# Redesigning a minibinder for RsfS

The target is the ribosomal silencing factor RsfS from Gammaproteobacteria.

Target sequence: MQKNIEDTNPSNSISEIISQAVESAKAQNVITLPVSHLTAVTDYMIICSGSSNRHMRHLAETAVAAIEENGGEILSTEGMNSDEWIIVDCGDAVLHVMSVEAREFYHLEGLWDIKESTEE

Starting binder: PSEEEIEEILKRIKRLERRAKAFKILLLFVKMYKKENPDSEYAENIDDFIEFLEEEIEKAEEEIEELEEELQ

Folding the sequences together gives this model.
């Protein structure tokens, strides 16, 4: 049975917590991909881009803080001192922080084009 | 190796396993997208990204094997 109480649960799903955190830190092109149909290992991937190494680290650190503030556990962080790609694994979700340059090089917008979501 | 060195190697292995896992999940998504979109105008970019992910997974797994050899 559905309840009519909209804002009584201040905690979002872990994927929403992560996406909101990186958006607040001005991540570019934040995308949340449900992946539970592909694997049992995690439920969501969040993918975003930073404009510099410092910005990418800030995005990851902001996500880590948000996860921990909401009772989540950080299982691993990889690439925090790297110029290329940062991964934050909290079990139920995995955050990928890539450079804007990598996103453009691989033309990744074609993989998750928002306009095509209505066709399947 | 000392007990502290063993613990550091095991922690590194665990981090590399999680890195490889993260890229494998993304690889699954990209391969599914490719199968569902065979006529994509981005087919070459998709293939390049798959190759990148496969290379990153292989590097992590090779480093894990090297670290495991250091344990015994």
């Amino acid at each position: 049975m559905q309840k009519n109480i909209e804002d009584t649960n201040p905690s979002n799903s872990i994927s929403e917590i992560i996406s909101q955190a990186v958006e607040s830190a001005k991540a570019q092109n934040v995308i949340t991909l449900p992946v539970s149909h592909l694997t049992a290992v995690t439920d969501y991937m969040i993918i975003c881009s930073g404009s510099s190494n410092r910005h990418m680290r800030h995005l990851a650190e902001t996500a880590v803080a948000a996860i921990e503030e909401n009772g989540g556990e950080i299982l691993s962080t990889e690439g925090m001192n790297s110029d290329e790609w940062i991964i934050v694994d909290c079990g139920d979700a995995v955050l990928h922080v890539m450079s804007v340059e990598a996103r453009e090089f691989y033309h990744l917008e074609g993989l998750w084009d928002i306009k095509e979501s209505t066709e399947e | 190796p000392s007990e502290e060195e063993i613990e550091e190697i095991l922690k590194r292995i665990k981090r590399l396993e999680r890195r490889a896992k993260a890229f494998k999940i993304l690889l699954l998504f990209v391969k599914m997208y490719k199968k569902e979109n065979p006529d994509s105008e981005y087919a070459e970019n998709i293939d390049d990204f798959i190759e990148f992910l496969e290379e990153e997974i292989e590097k992590a797994e090779e480093e894990i094997e090297e670290l495991e050899e250091e344990l015994q």

All structures and binding effects described here are predicted by computation rather than measured in a laboratory.

## Round 1

What happens when the binder receives R to L at position 19, F to S at 29 and F to Y at 49?

Predicted affinity is lower, so the starting design remains the baseline. The binder's F29 lies against target L33, L38, M45 and W112, a hydrophobic patch that serine hardly reaches. That loss may outweigh the new contacts of binder L19 with target W85 and I87, and binder Y49's hydrogen bond to target H96.

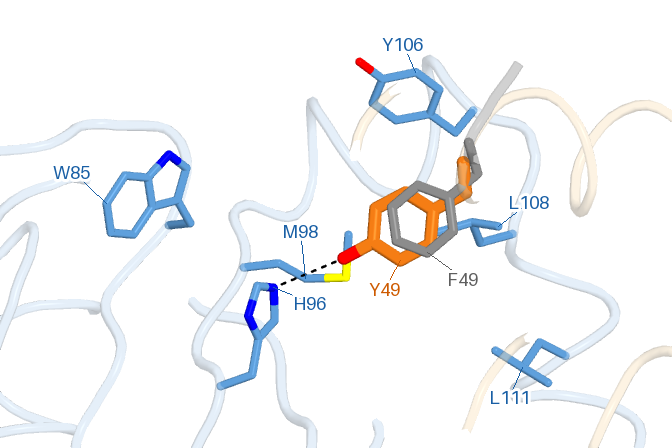
F to Y at position 49 near target W85, H96 and Y106, with the old side chain gray, the new orange and target residues blue. Dashes in these pictures mark polar contacts in a single prediction; a bond that most other predictions lack is treated as absent in the text.

## Round 2

How does the binder fare with E to F at position 17, M to E at 32 and D to M at 48?

It is predicted to bind better, and all three replacements enter the baseline. Glutamate keeps the contact with target L38 and adds a hydrogen bond to H37. Methionine at 48 reaches target F105 as well as Y106, rings that suit a nonpolar neighbor. Either could explain the gain, while position 17 has no lasting target contact.

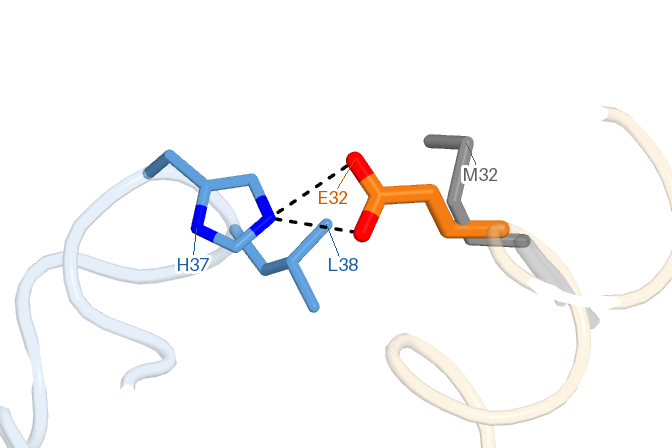
M to E at position 32, beside target H37 and L38.

## Round 3

What about F to V at position 29, Y to D at 42 and N to Q at 45?

The set is predicted to be neutral and is not kept. Valine covers less of the target but still meets L38 and M45, which may suffice. Aspartate trades contact with target G110 for a hydrogen bond to H107, and glutamine keeps asparagine's partners.

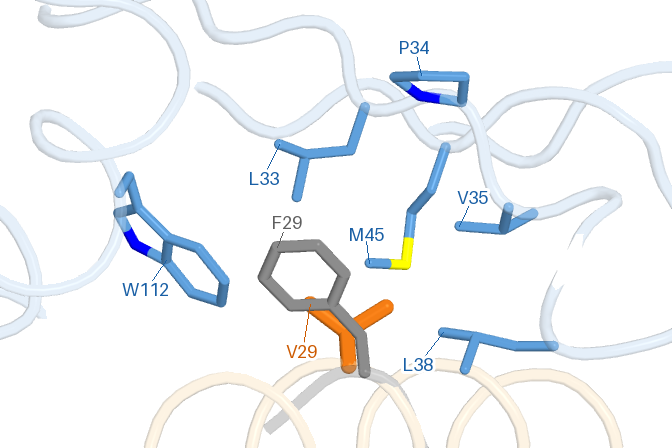
F to V at position 29, among target L33, L38, M45 and W112.

## Round 4

What follows from F to Y at position 29, E to Q at 32 and N to D at 45?

Predicted affinity is about the same, and the baseline stands. Tyrosine's ring still rests on target L33, L38 and M45. Glutamine loses the hydrogen bond to target H37 while aspartate gains one to H107, so small effects may cancel.

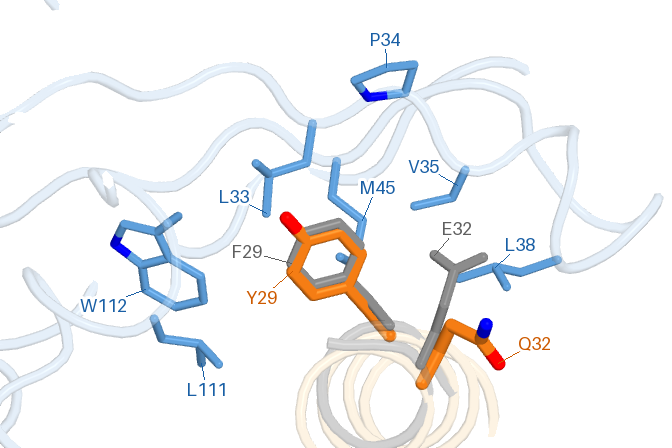
F to Y at position 29 and E to Q at 32, with target L33, L38 and M45.

## Round 5

How do A to Q at position 22, F to N at 29 and Y to F at 33 compare with the baseline?

The calculation disfavors them, and they are dropped. Small, polar asparagine gives up the hydrophobic patch, much as serine does. Removing the hydroxyl at 33 loses a hydrogen bond to the target's G110 backbone, and position 22 shifts from target I87 to V94 and H96. Any of these could contribute.

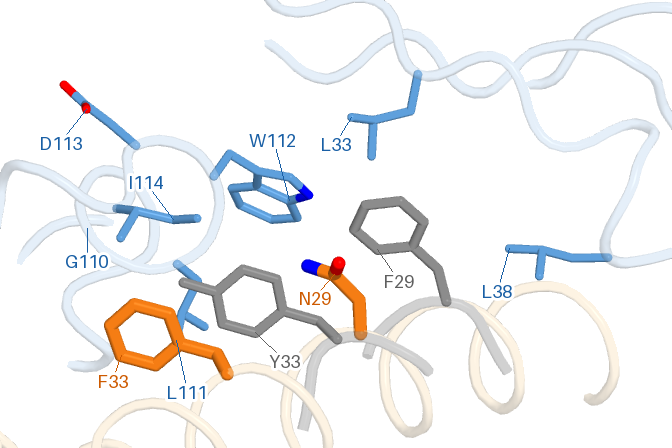
F to N at position 29 and Y to F at 33, near target G110, L111 and W112.

## Round 6

What is the effect of R to Q at position 19 with Y to Q at 42?

The pair is predicted to be deleterious and is discarded. Position 19 now only grazes target E78, and position 42 loses target H107. Since aspartate at 42 is tolerated in round 3, suspicion falls on removing a positive charge beside the acidic E78.

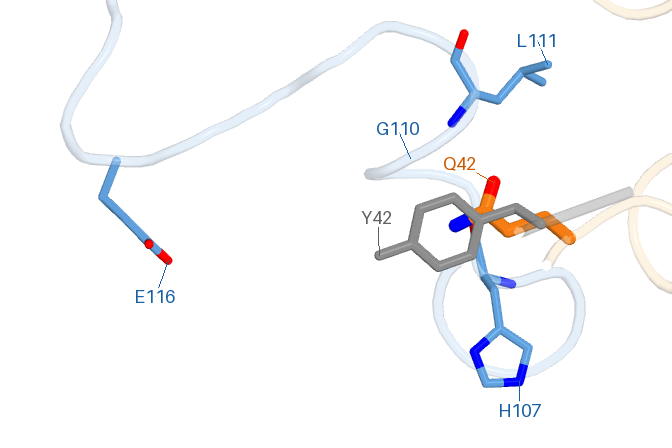
Y to Q at position 42, beside target H107 and G110.

## Round 7

Where do I to W at position 25, M to Y at 48 and F to L at 52 lead?

Predicted affinity is far lower, leaving the baseline in place. The variant cannot be placed reliably on the target, so its contacts are unknown. The baseline's I25 nestles among target V35, T39, V41, T42 and M45, where tryptophan may be too bulky.

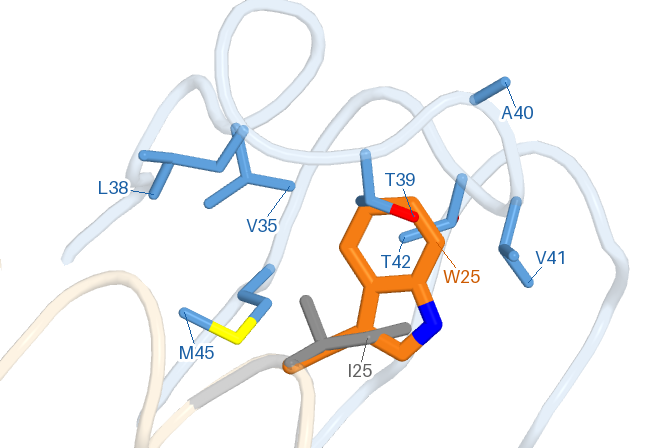
I to W at position 25, overlaid on the baseline's pose, with target V35, T39, V41 and M45.

## Round 8

What comes of Y to I at position 33, F to Y at 49 and F to L at 52?

This design is predicted to bind much worse and is set aside. Isoleucine cannot make the hydrogen bond to the target's G110 backbone, and tyrosine at 49 loses target Y106. Leucine still touches target W85 and Y106, but without a ring. Each position also features in an earlier disfavored round, though never alone.

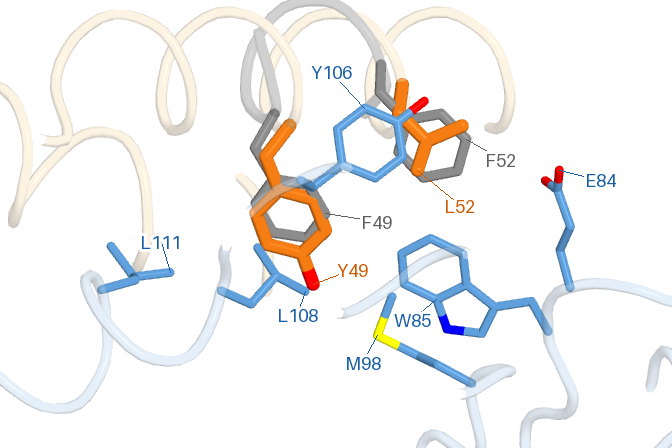
F to Y at position 49 and F to L at 52, with target W85, Y106 and L108.

## Round 9

How do R to N at position 18, L to M at 26 and N to D at 45 fare?

They are predicted to be neutral and are not adopted. Asparagine exchanges a salt bridge with target D89 for a hydrogen bond to S76, and aspartate again bonds to target H107. Flexible, nonpolar methionine extends from target M45 to I47, H96 and W112, yet the set shows no net gain.

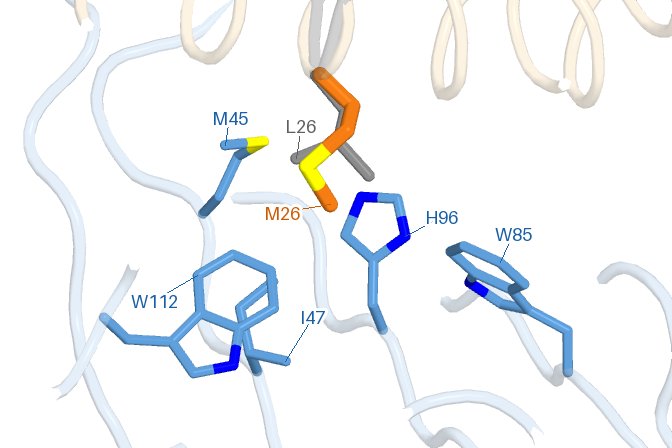
L to M at position 26, among target M45, I47, H96 and W112.

## Round 10

What if F to Y at position 29 is paired with Y to D at 42?

Predicted affinity is essentially unchanged, and the baseline stays. Tyrosine again covers target L33, L38 and M45. Aspartate only brushes target H107 and G110, suggesting that the ring in this binder loop is dispensable.

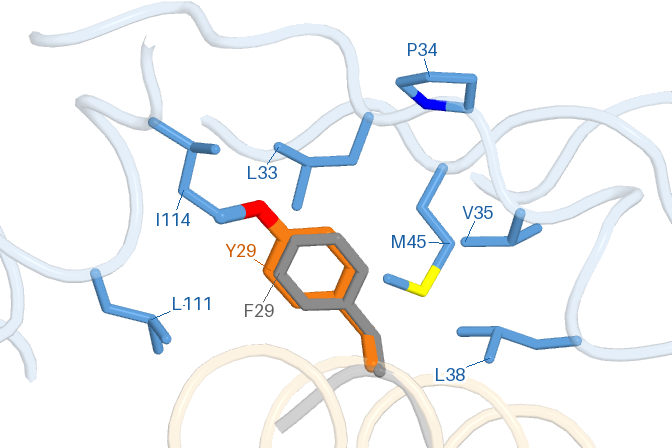
F to Y at position 29, near target L33, L38 and M45.

## Round 11

What results from R to F at position 18, R to M at 19 and L to F at 28?

The calculation strongly disfavors the set, which is dropped. Two positive charges disappear beside target E78 and D89, along with the salt bridge to D89 and binder E32's bond to target H37. A new salt bridge from binder R12 to E78 apparently cannot compensate.

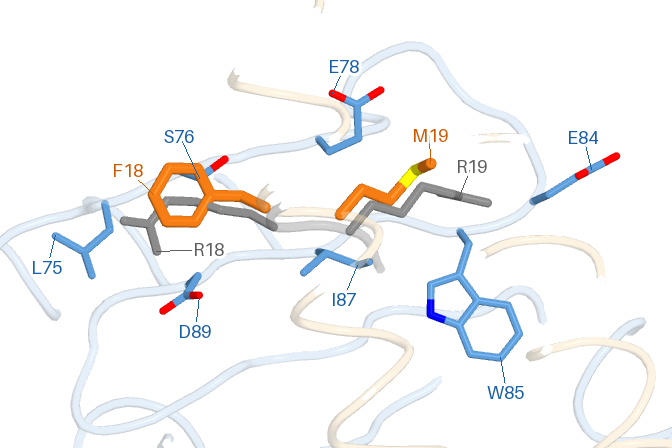
R to F at position 18 and R to M at 19, with target S76, E78 and D89.

## Round 12

How does the binder respond to L to E at position 26 and E to R at 32?

It is predicted to bind far worse, so neither replacement is kept. No dependable model of the complex emerges. Glutamate would plausibly bury a charge against target M45, and arginine may be a poor partner for target H37.

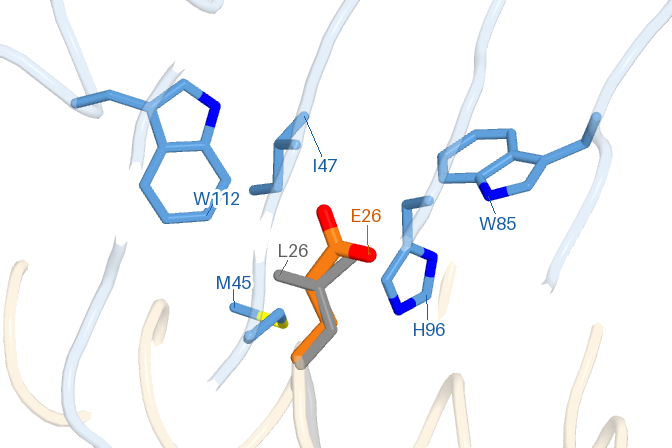
L to E at position 26, with target M45, I47 and W112.

## Round 13

What do F to D at position 23 and F to L at 29 do?

They lower predicted affinity, and the baseline holds. Aspartate gives up phenylalanine's packing against target W85 and I87. Leucine keeps target L33 and L38 but loses V35, M45 and W112. Both replacements may leave hydrophobic surface poorly covered.

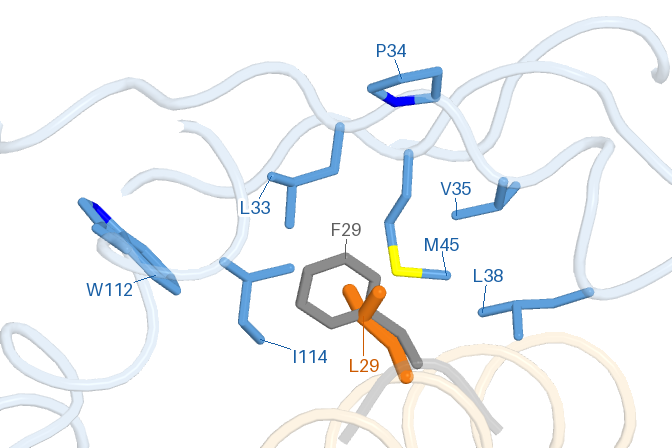
F to L at position 29, among target L33, L38, M45 and I114.

## Round 14

And what of R to N at position 19 with F to M at 23?

These are predicted to be deleterious and are left behind. Asparagine touches target I87 instead of E78, while methionine keeps target W85 and swaps I87 for M80. Binder I25 and F49 also lose target M45 and W85, respectively, suggesting a wider shift in fit.

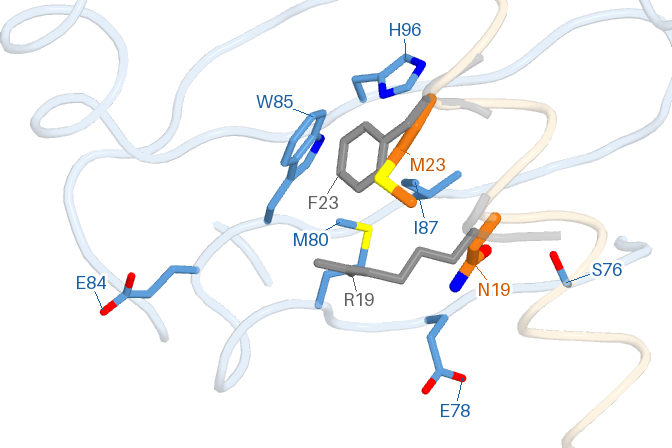
F to M at position 23 and R to N at 19, near target E78, M80, W85 and I87.

## Round 15

What happens with R to K at position 15 and R to Y at 18?

Predicted affinity is higher, and both replacements join the baseline. The arginines' salt bridges to target E78 and D89 go, but lysine hydrogen-bonds to the target's T77 backbone and tyrosine lies along L75, S76 and D89. Binder R12 now pairs with E78, and binder K14 bonds to the L75 backbone. This rearranged network may explain the gain, and unlike in round 11, binder R19 is retained.

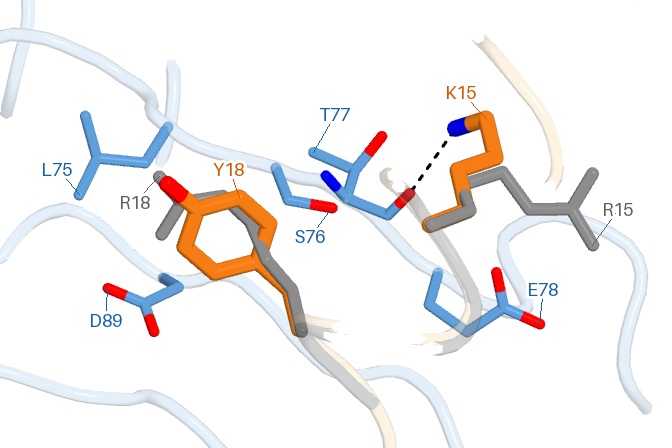
R to Y at position 18 and R to K at 15, with target L75, S76, T77, E78 and D89.

## Round 16

How do E to K at position 41 and N to D at 45 turn out?

They are predicted to be neutral and are not carried forward. Position 41 makes no consistent target contact with either charge. Aspartate gains a hydrogen bond to target H107 but loses contact with Y106, perhaps an even trade.

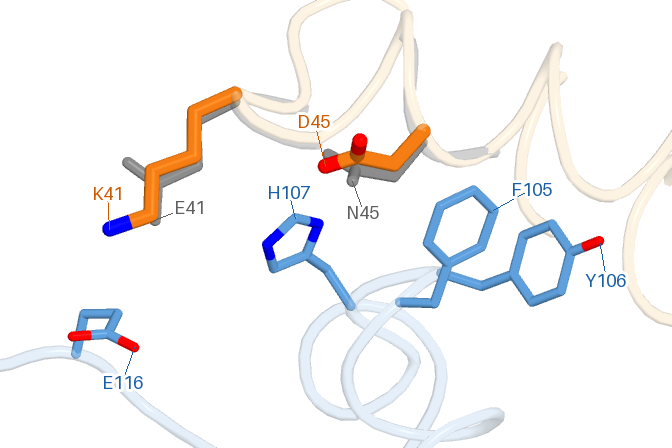
N to D at position 45 and E to K at 41, with target Y106 and H107.

## What the target wants from a binder

The best design combines the replacements of rounds 2 and 15 and is predicted to bind far better than the start.

Final binder: PSEEEIEEILKRIKKLFYRAKAFKILLLFVKEYKKENPDSEYAENIDMFIEFLEEEIEKAEEEIEELEEELQ

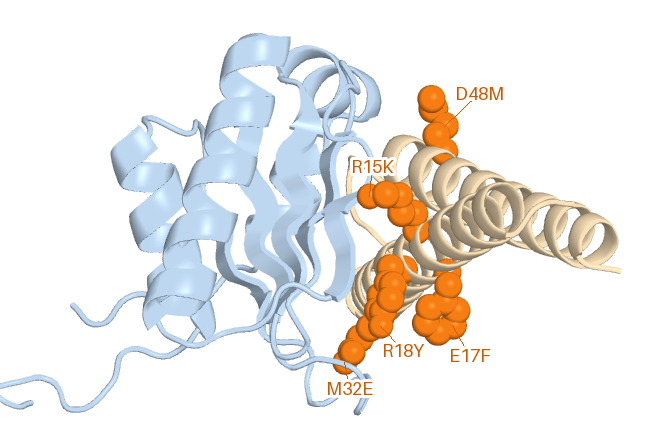
The final complex, with the target pale blue, the binder pale orange and side chains that differ from the start as orange spheres.

Because replacements come in groups, individual roles are inferred. The predictions favor a hydrophobic face across two binder helices. On the first, F23 covers target W85 and I87, while I25, L26 and F29 surround target M45. On the second, M48, F49 and F52 gather around target Y106. Methionine at 26 and valine or tyrosine at 29 appear tolerated, and positions 41, 42 and 45 allow some variation.

Around that face, the predictions favor binder Y33 bonding to the target's G110 backbone, binder E32 bonding to target H37, and binder K15 and Y18 along the target's L75 to E78 strand, with binder R19 kept. Every round that replaces R19 is disfavored. The calculations also argue against small polar residues at 29, acids at 23 or 26, tryptophan at 25, tyrosine at 49 and leucine at 52.